The target is a bacterial antibiotic biosynthesis monooxygenase.

Target sequence: MPVVVTAIFHPVEGKKDQLIEALQETMPAVHEEEGCLLYAIHDAQDGTVTMIEKWSSAEALDAHSKGSAVEALGKAVGPFISQPTTVTTMTPIAAGHAERGLL

Starting minibinder: MSEADRDLRRFSRKYFEPGMSSYEGRLMVLFVVERTVERNPEAAKESMESLIERAERDLERLRRRAAQ

All structures and binding effects here come from computation alone, not from measurement.

## Mutant 1: Arg13→Glu, Glu24→Ala, Met48→Trp

Binder Arg13 (helix 1) has no consistent target contact, Glu24 (helix 2) rests against target Val87, and Met48 (helix 4) touches target Glu71 and Lys75. Here's what these substitutions do: they greatly raise predicted affinity, and this mutant becomes the parent.

Glu13 stays off the target, Ala24 still meets Val87, and Trp48 keeps only Lys75. Binder Tyr15 takes over from Phe11 against target Pro84. Alanine plausibly suits a hydrophobic valine better than glutamate does, but this mutant alone cannot assign credit.

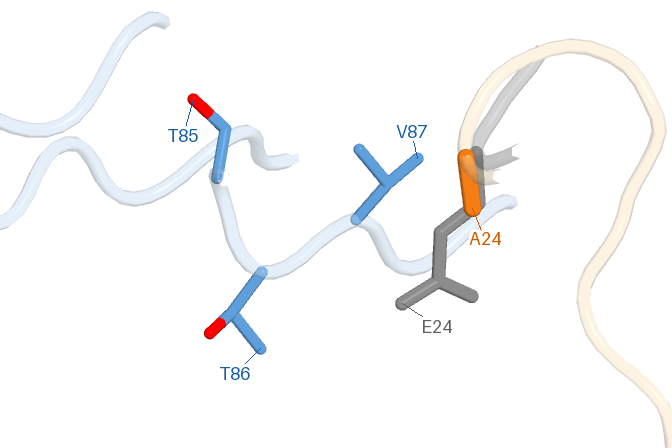
Glu24→Ala beside target Thr85, Thr86 and Val87, with the old side chain gray, the new one orange and target residues blue. Dashes in these pictures mark polar contacts in a single prediction; a bond that most other predictions lack is treated as absent in the text.

## Mutant 2: Leu27→Pro

Leu27, in binder helix 2, lies against target Thr85. The predicted outcome, compared with the parent, is a large loss. No reliable bound structure emerges. Proline lacks the backbone NH needed for helical hydrogen bonding, so it probably distorts the main binding helix.

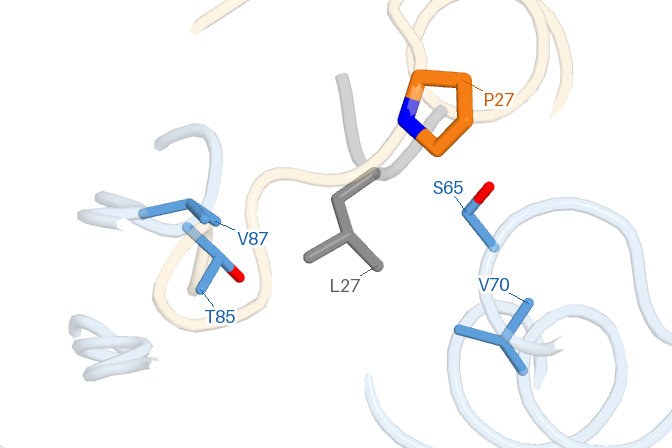
Leu27→Pro overlaid on the parent's pose, near target Ser65, Val70, Thr85 and Val87.

## Mutant 3: Leu30→Ala

Let's talk about Leu30→Ala, which trims a helix 2 side chain touching Glu71 and Gly74 on a target helix. It hurts predicted binding.

Ala30 reaches only Gly74, and binder Ile52 also loses Glu71. Binder Arg26 gains contact with target Lys66, including a backbone hydrogen bond, but that apparently cannot compensate. Leucine's bulk likely covers the surface that glycine leaves open.

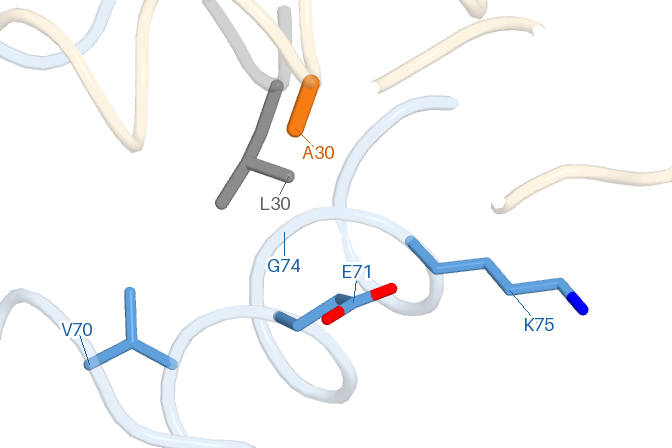
Leu30→Ala with target Val70, Glu71, Gly74 and Lys75.

## Mutant 4: Glu34→Met

Further along binder helix 2, Glu34 sits against target Gly78 and Pro79. It would seem that methionine leaves predicted affinity about where it was, so the parent stays. Met34 keeps both contacts and adds target Lys75, suggesting that extra nonpolar reach buys little here.

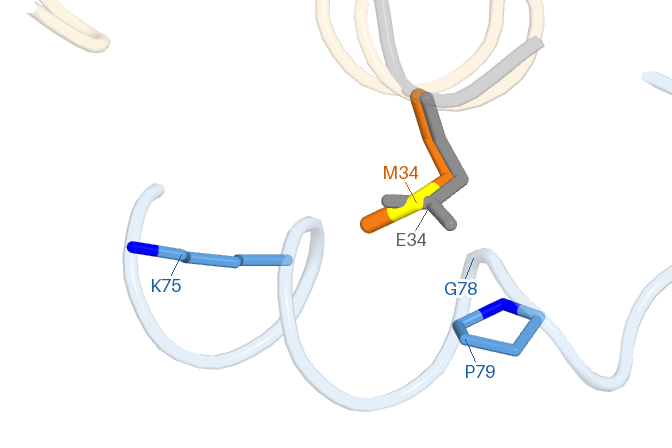
Glu34→Met with target Lys75, Gly78 and Pro79.

## Mutant 5: Ala24→Ile, Phe31→Ile, Arg35→Pro

In binder helix 2, Ala24 touches target Val87, Phe31 nestles against the target loop from Ile81 to Pro84, and Arg35 hydrogen-bonds to the backbone of target Gly78. If these substitutions are introduced, the predicted verdict is severe impairment.

The binder cannot be placed with confidence. Proline and β-branched isoleucines could all strain the helix, and the aromatic ring is gone too, so the cause is unresolved.

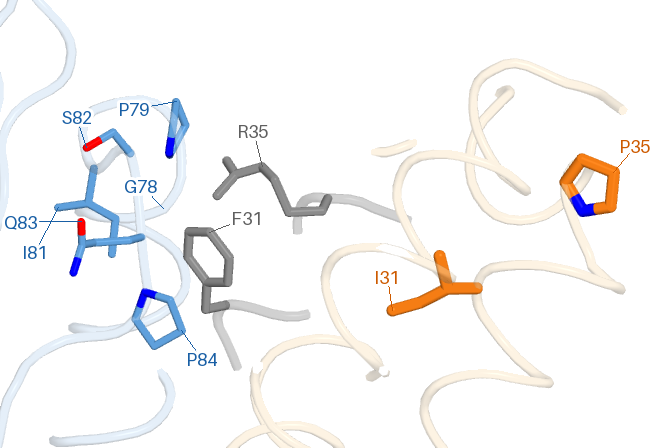
Phe31→Ile and Arg35→Pro overlaid on the parent's pose, near target Gly78, Pro79 and Ile81 through Pro84.

## Mutant 6: Tyr15→His, Phe31→Met, Glu34→Asp

Binder Tyr15 leans on target Pro84 from helix 1, Phe31 covers the same loop, and Glu34 meets target Gly78 and Pro79. By the model's reckoning, this mutant binds much more weakly than the parent.

His15 and Asp34 keep their partners, Met31 loses only target Ser82, and binder Tyr23 gains a hydrogen bond to target Tyr39. Such modest changes do not explain the size of the drop.

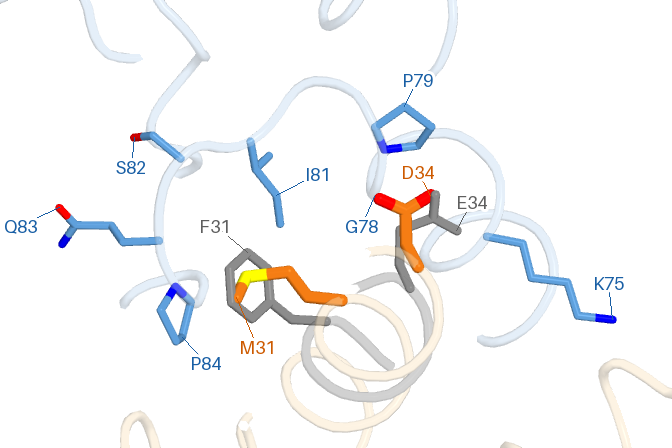
Phe31→Met and Glu34→Asp with target Lys75, Gly78, Pro79 and Ile81 through Pro84.

## Mutant 7: Tyr23→Thr, Phe31→Met, Arg35→Val

Tyr23, early in binder helix 2, sits among target Val5, Glu53, Leu61, His64, Ser65 and Val87, hydrogen-bonding to Glu53 and His64. Binder Phe31 and Arg35 engage the target's loop and Gly78 backbone, respectively. Here's what replacing them does: it sharply lowers predicted affinity.

No dependable complex results. Threonine is probably too short to reach tyrosine's partners, though the other substitutions may contribute.

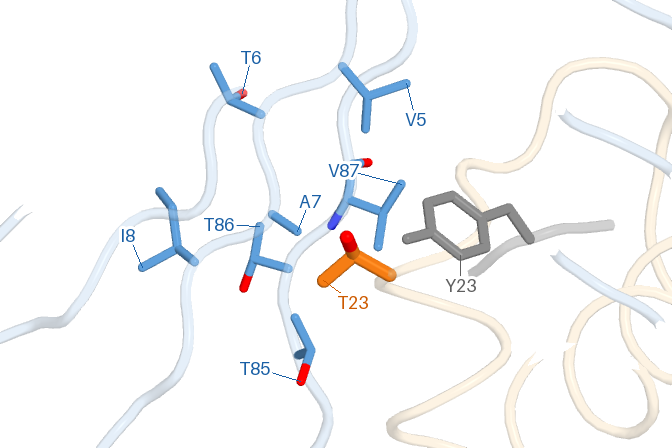
Tyr23→Thr overlaid on the parent's pose, with target Val5 through Ile8 and Thr85 through Val87.

## Mutant 8: Phe31→His

This substitution changes only binder Phe31, which contacts target Ile81, Ser82, Gln83 and Pro84. The computed binding outcome, relative to the parent, is a heavy loss. The binder's position becomes uncertain. Histidine is also aromatic but smaller and more polar, so the loop seems to need more than just a flat ring.

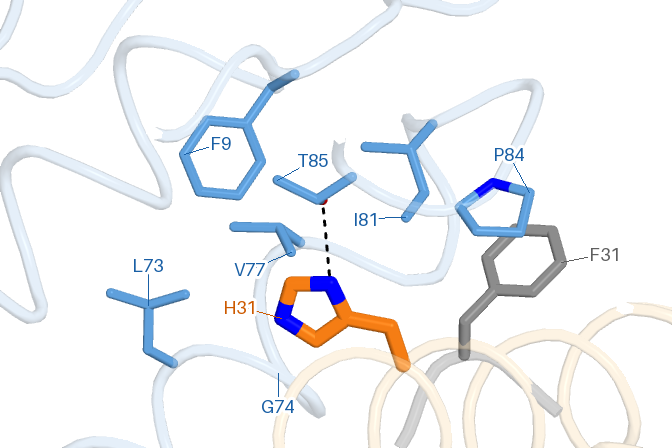
Phe31→His with target Phe9, Leu73, Val77, Ile81 and Pro84.

## Mutant 9: Leu62→Ala

Let's talk about Leu62→Ala, in binder helix 4, where the leucine makes no lasting target contact. It leaves predicted binding essentially unchanged and is not carried forward. Alanine makes no steady contact either, as expected for a position outside the interface.

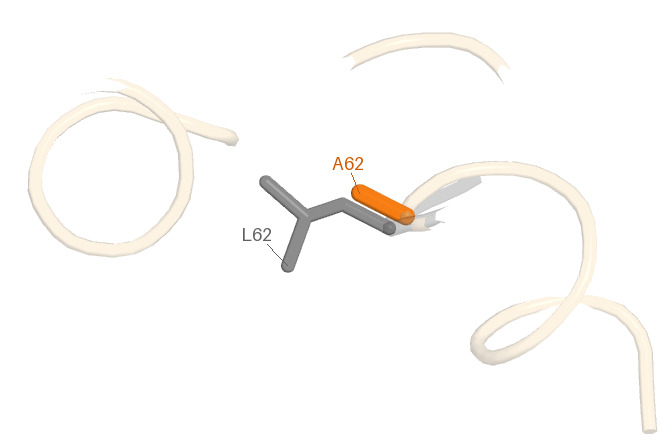
Leu62→Ala, with no target residue near enough to show.

## Mutant 10: Arg35→Phe

Binder Arg35 donates a hydrogen bond to the backbone of target Gly78. It would seem that phenylalanine leaves predicted affinity far lower. No convincing binding arrangement is found. A phenyl ring cannot donate that bond, so a long polar side chain is probably the better partner for this stretch of backbone.

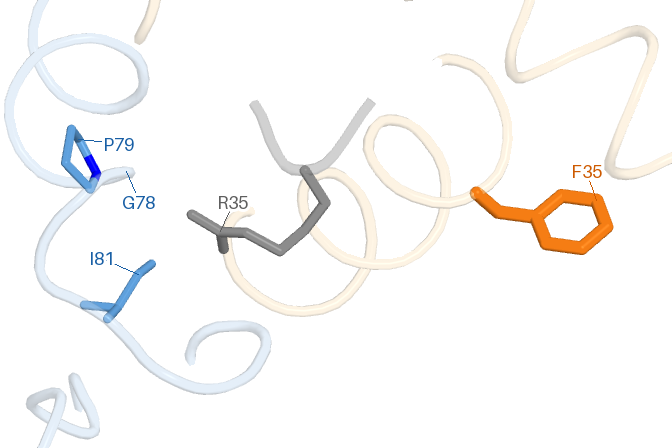
Arg35→Phe overlaid on the parent's pose, near target Gly78, Pro79 and Ile81.

## Mutant 11: Glu34→Ser

Binder Glu34 lies against target Gly78 and Pro79. If serine is introduced, the predicted verdict is improvement, and this mutant becomes the parent.

Ser34 touches only Gly78, so added contact is not the explanation. Since long, neutral methionine made little difference, removing the charge seems insufficient. A small side chain may simply fit more comfortably against the target helix.

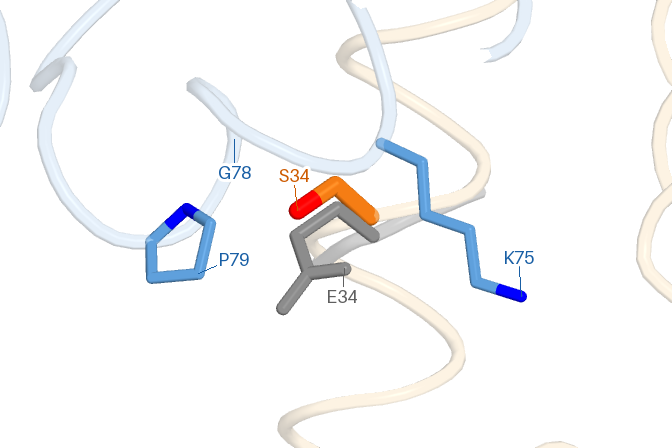
Glu34→Ser with target Lys75, Gly78 and Pro79.

## Mutant 12: Tyr15→Phe, Ala24→Val, Trp48→Phe

Binder Tyr15, Ala24 and Trp48 touch target Pro84, Val87 and Lys75, respectively. By the model's reckoning, this mutant is a far weaker binder than the new parent.

There is no trustworthy complex to inspect. Each change looks conservative, but the missing hydroxyl at 15, added bulk at 24 or smaller ring at 48 could matter.

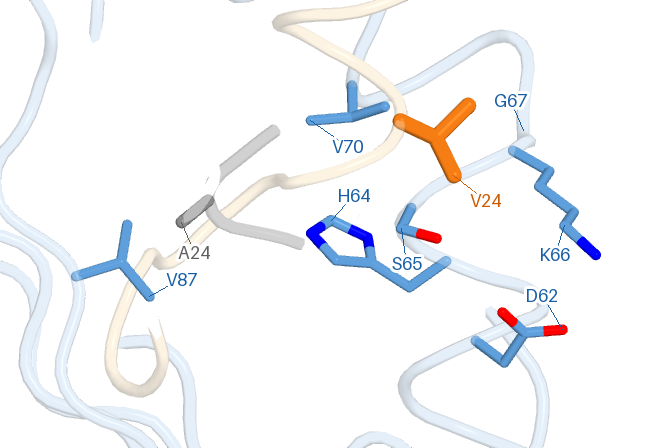
Ala24→Val overlaid on the parent's pose, with target Asp62, His64, Ser65, Val70 and Val87.

## Mutant 13: Tyr15→Phe, Ala24→Leu, Phe31→Leu

Binder Tyr15 and Phe31 share the target loop around Pro84, while Ala24 faces target Val87 on a strand. The predicted outcome against the parent is a large loss. The binding mode is again unresolved. Crowding at 24 and poorer loop coverage are both plausible, but cannot be separated here.

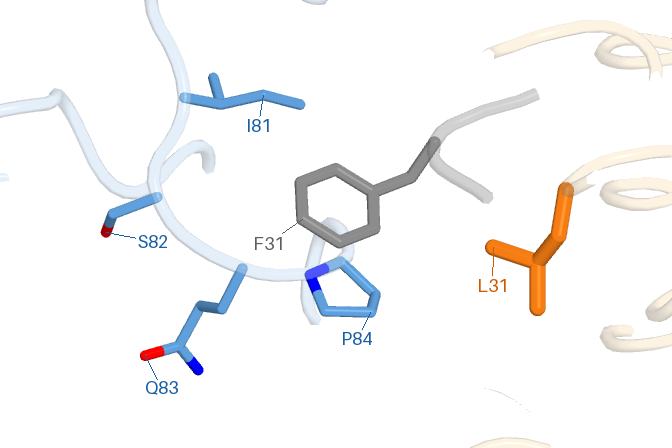
Phe31→Leu overlaid on the parent's pose, beside target Ile81 through Pro84.

## Mutant 14: Tyr15→Thr

Let's talk about Tyr15→Thr, which removes a binder ring resting on target Pro84. It badly hurts predicted binding.

Thr15 still touches Pro84, so the contacts alone do not explain this. Aromatic rings often stack well on proline, and threonine presumably cannot match tyrosine's broad face. Histidine and phenylalanine appeared here only in combinations, leaving their own effects unknown.

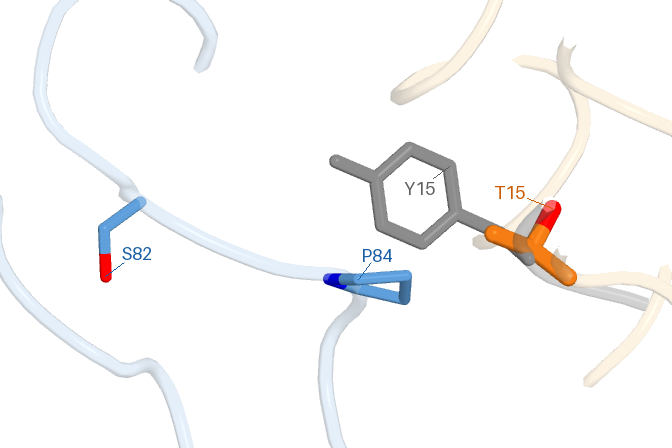
Tyr15→Thr with target Ser82 and Pro84.

## Mutant 15: Ala24→Asp, Arg26→Leu, Ile52→His

Binder Ala24 touches target Val87. Arg26, also in helix 2, hydrogen-bonds to the backbone of target Ser65 and forms a salt bridge with target Glu71, which binder Ile52 contacts from helix 4. Here's what this set does: it lowers predicted affinity drastically.

The binder finds no well-defined placement. Leucine cannot make arginine's polar interactions, aspartate puts a charge beside valine, and histidine may disturb packing; any of these could be responsible.

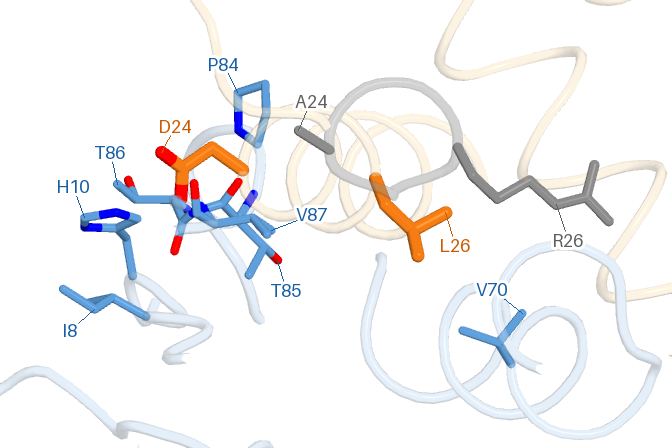
Arg26→Leu and Ala24→Asp overlaid on the parent's pose, with target Ile8, His10, Val70 and Pro84 through Val87.

## Mutant 16: Tyr23→Leu, Phe31→Trp, Arg35→Ile

In this parent, Tyr23 bonds to target Glu53 and His64, Phe31 covers the target loop, and Arg35 bonds to the backbones of target Gly78 and Ile81. It would seem that these substitutions leave computed affinity much lower.

The binder shifts. Leu23 only grazes target Val70, Trp31 and Ile35 have no consistent partners, and binder Met28 leaves target Pro84. The original residues likely hold helix 2 in place together.

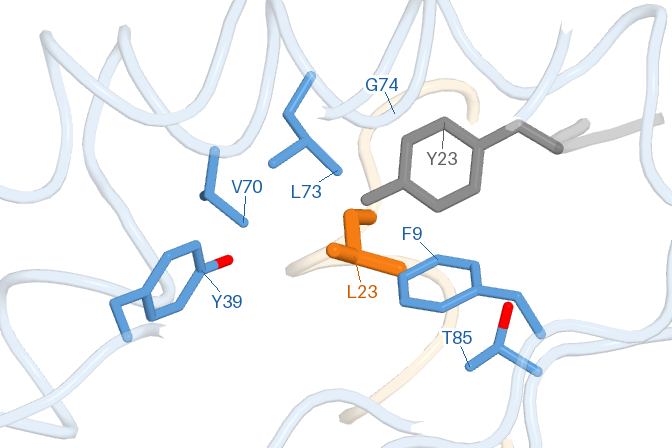
Tyr23→Leu with the parent overlaid on the new pose, near target Phe9, Tyr39, Val70 and Leu73.

## Mutant 17: Ala24→Glu

Binder Ala24, against target Val87, was glutamate in the starting design. If glutamate is restored, the predicted verdict is major impairment.

Glu24 still contacts Val87, so the likely cost is confining a larger, charged group beside a hydrophobic one. This reversion isolates position 24 and suggests that alanine contributed to the gain in mutant 1.

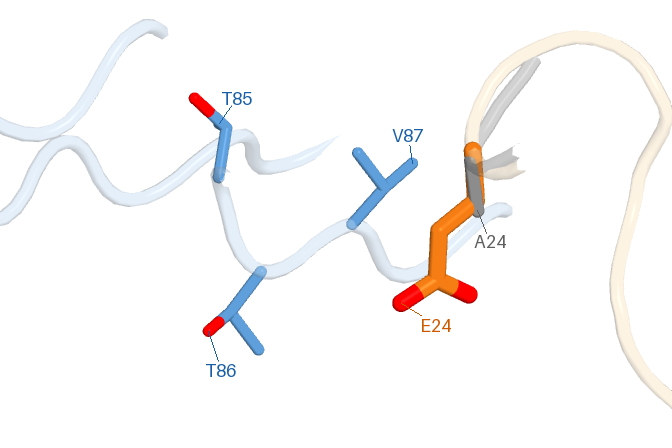
Ala24→Glu with target Thr85, Thr86 and Val87.

## Mutant 18: Phe31→Leu

Binder Phe31, lying along target Ile81 through Pro84, now becomes leucine with no other change. By the model's reckoning, the mutant is a much weaker binder than the parent.

Leu31 makes no stable contact, binder Met28 loses target Pro84, and binder Ser34 loses target Gly78. Hydrophobicity alone appears insufficient: phenylalanine's size and flat shape probably seat its neighbors as well.

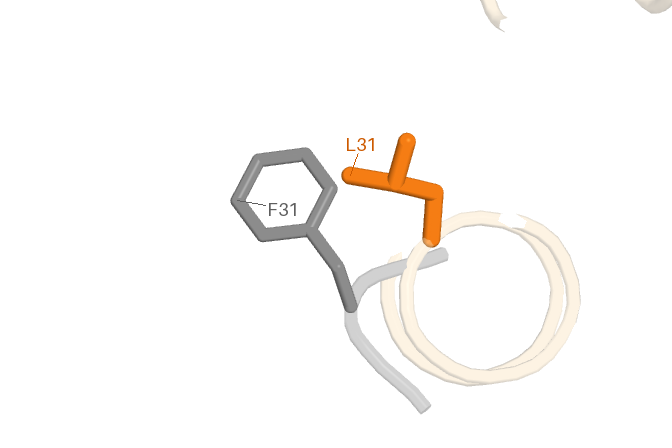
Phe31→Leu with the parent overlaid on the new pose and no target residue near enough to show.

## Mutant 19: Tyr23→Trp

Binder Tyr23 reaches target Val5 and Leu61, among others, and hydrogen-bonds to target Glu53 and His64. Here's what tryptophan does: it cuts predicted affinity steeply.

Trp23 touches target His64, Ser65, Val70 and Val87, but loses Val5, Glu53, Leu61 and the hydrogen bonds. Binder Leu27 picks up Val87, while binder Ala24, Arg26 and Met28 lose their packing against target Val87, Ser65 and Pro84, respectively. The bulkier indole probably cannot fit where the phenol does.

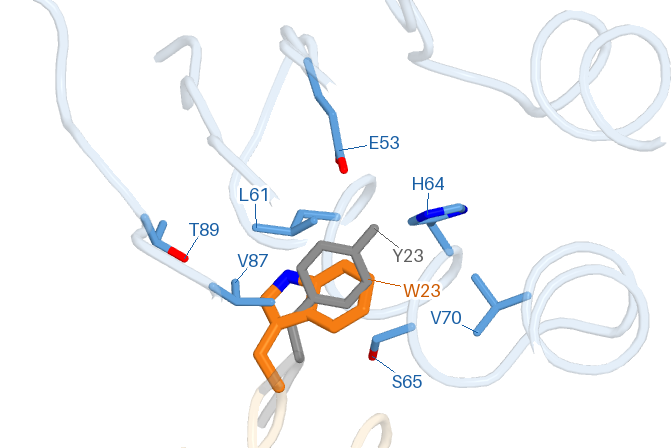
Tyr23→Trp with target Glu53, Leu61, His64, Ser65, Val70 and Val87.

## What the target wants

The best design is mutant 11, which carries Arg13→Glu, Glu24→Ala, Glu34→Ser and Met48→Trp. It is predicted to bind far better than the start, with a confidently modelled interface.

Final sequence: MSEADRDLRRFSEKYFEPGMSSYAGRLMVLFVVSRTVERNPEAAKESWESLIERAERDLERLRRRAAQ

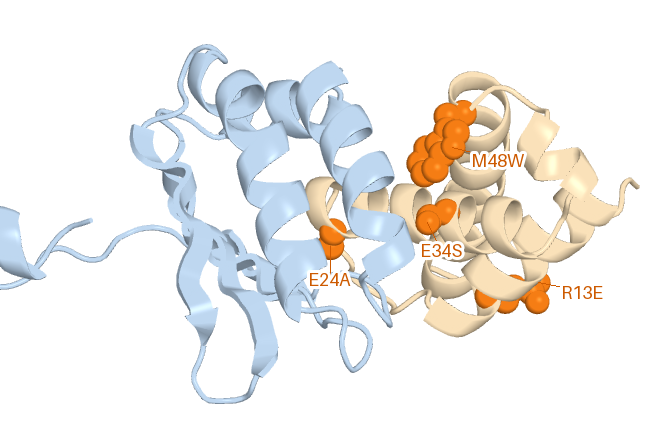
The final complex, with the target pale blue, the binder pale orange and side chains that differ from the start as orange spheres.

The predictions favor an intact binder helix 2 with two aromatic anchors. Tyr23 combines hydrophobic packing with hydrogen bonds to target Glu53 and His64, and Phe31 lays a nonpolar ring on the target's Ile81 to Pro84 loop. Binder Tyr15 supports it at Pro84, Leu30 supplies bulk over target Gly74, and Arg35 donates hydrogen bonds to the target backbone. Small residues do best at two binder positions: alanine at 24 and serine at 34.

Binder Arg26, Trp48 and Ile52 contact the target helix bearing Glu71 and Lys75, though their individual worth is untested. Binder Glu49 also sits near target Glu71, a possible repulsion.

The predictions argue against proline within helix 2, a large charged residue at 24, trimming Tyr15 or Leu30, and a hydrophobic replacement for Arg35. They also disfavor swapping either anchor, even for a chemically similar side chain.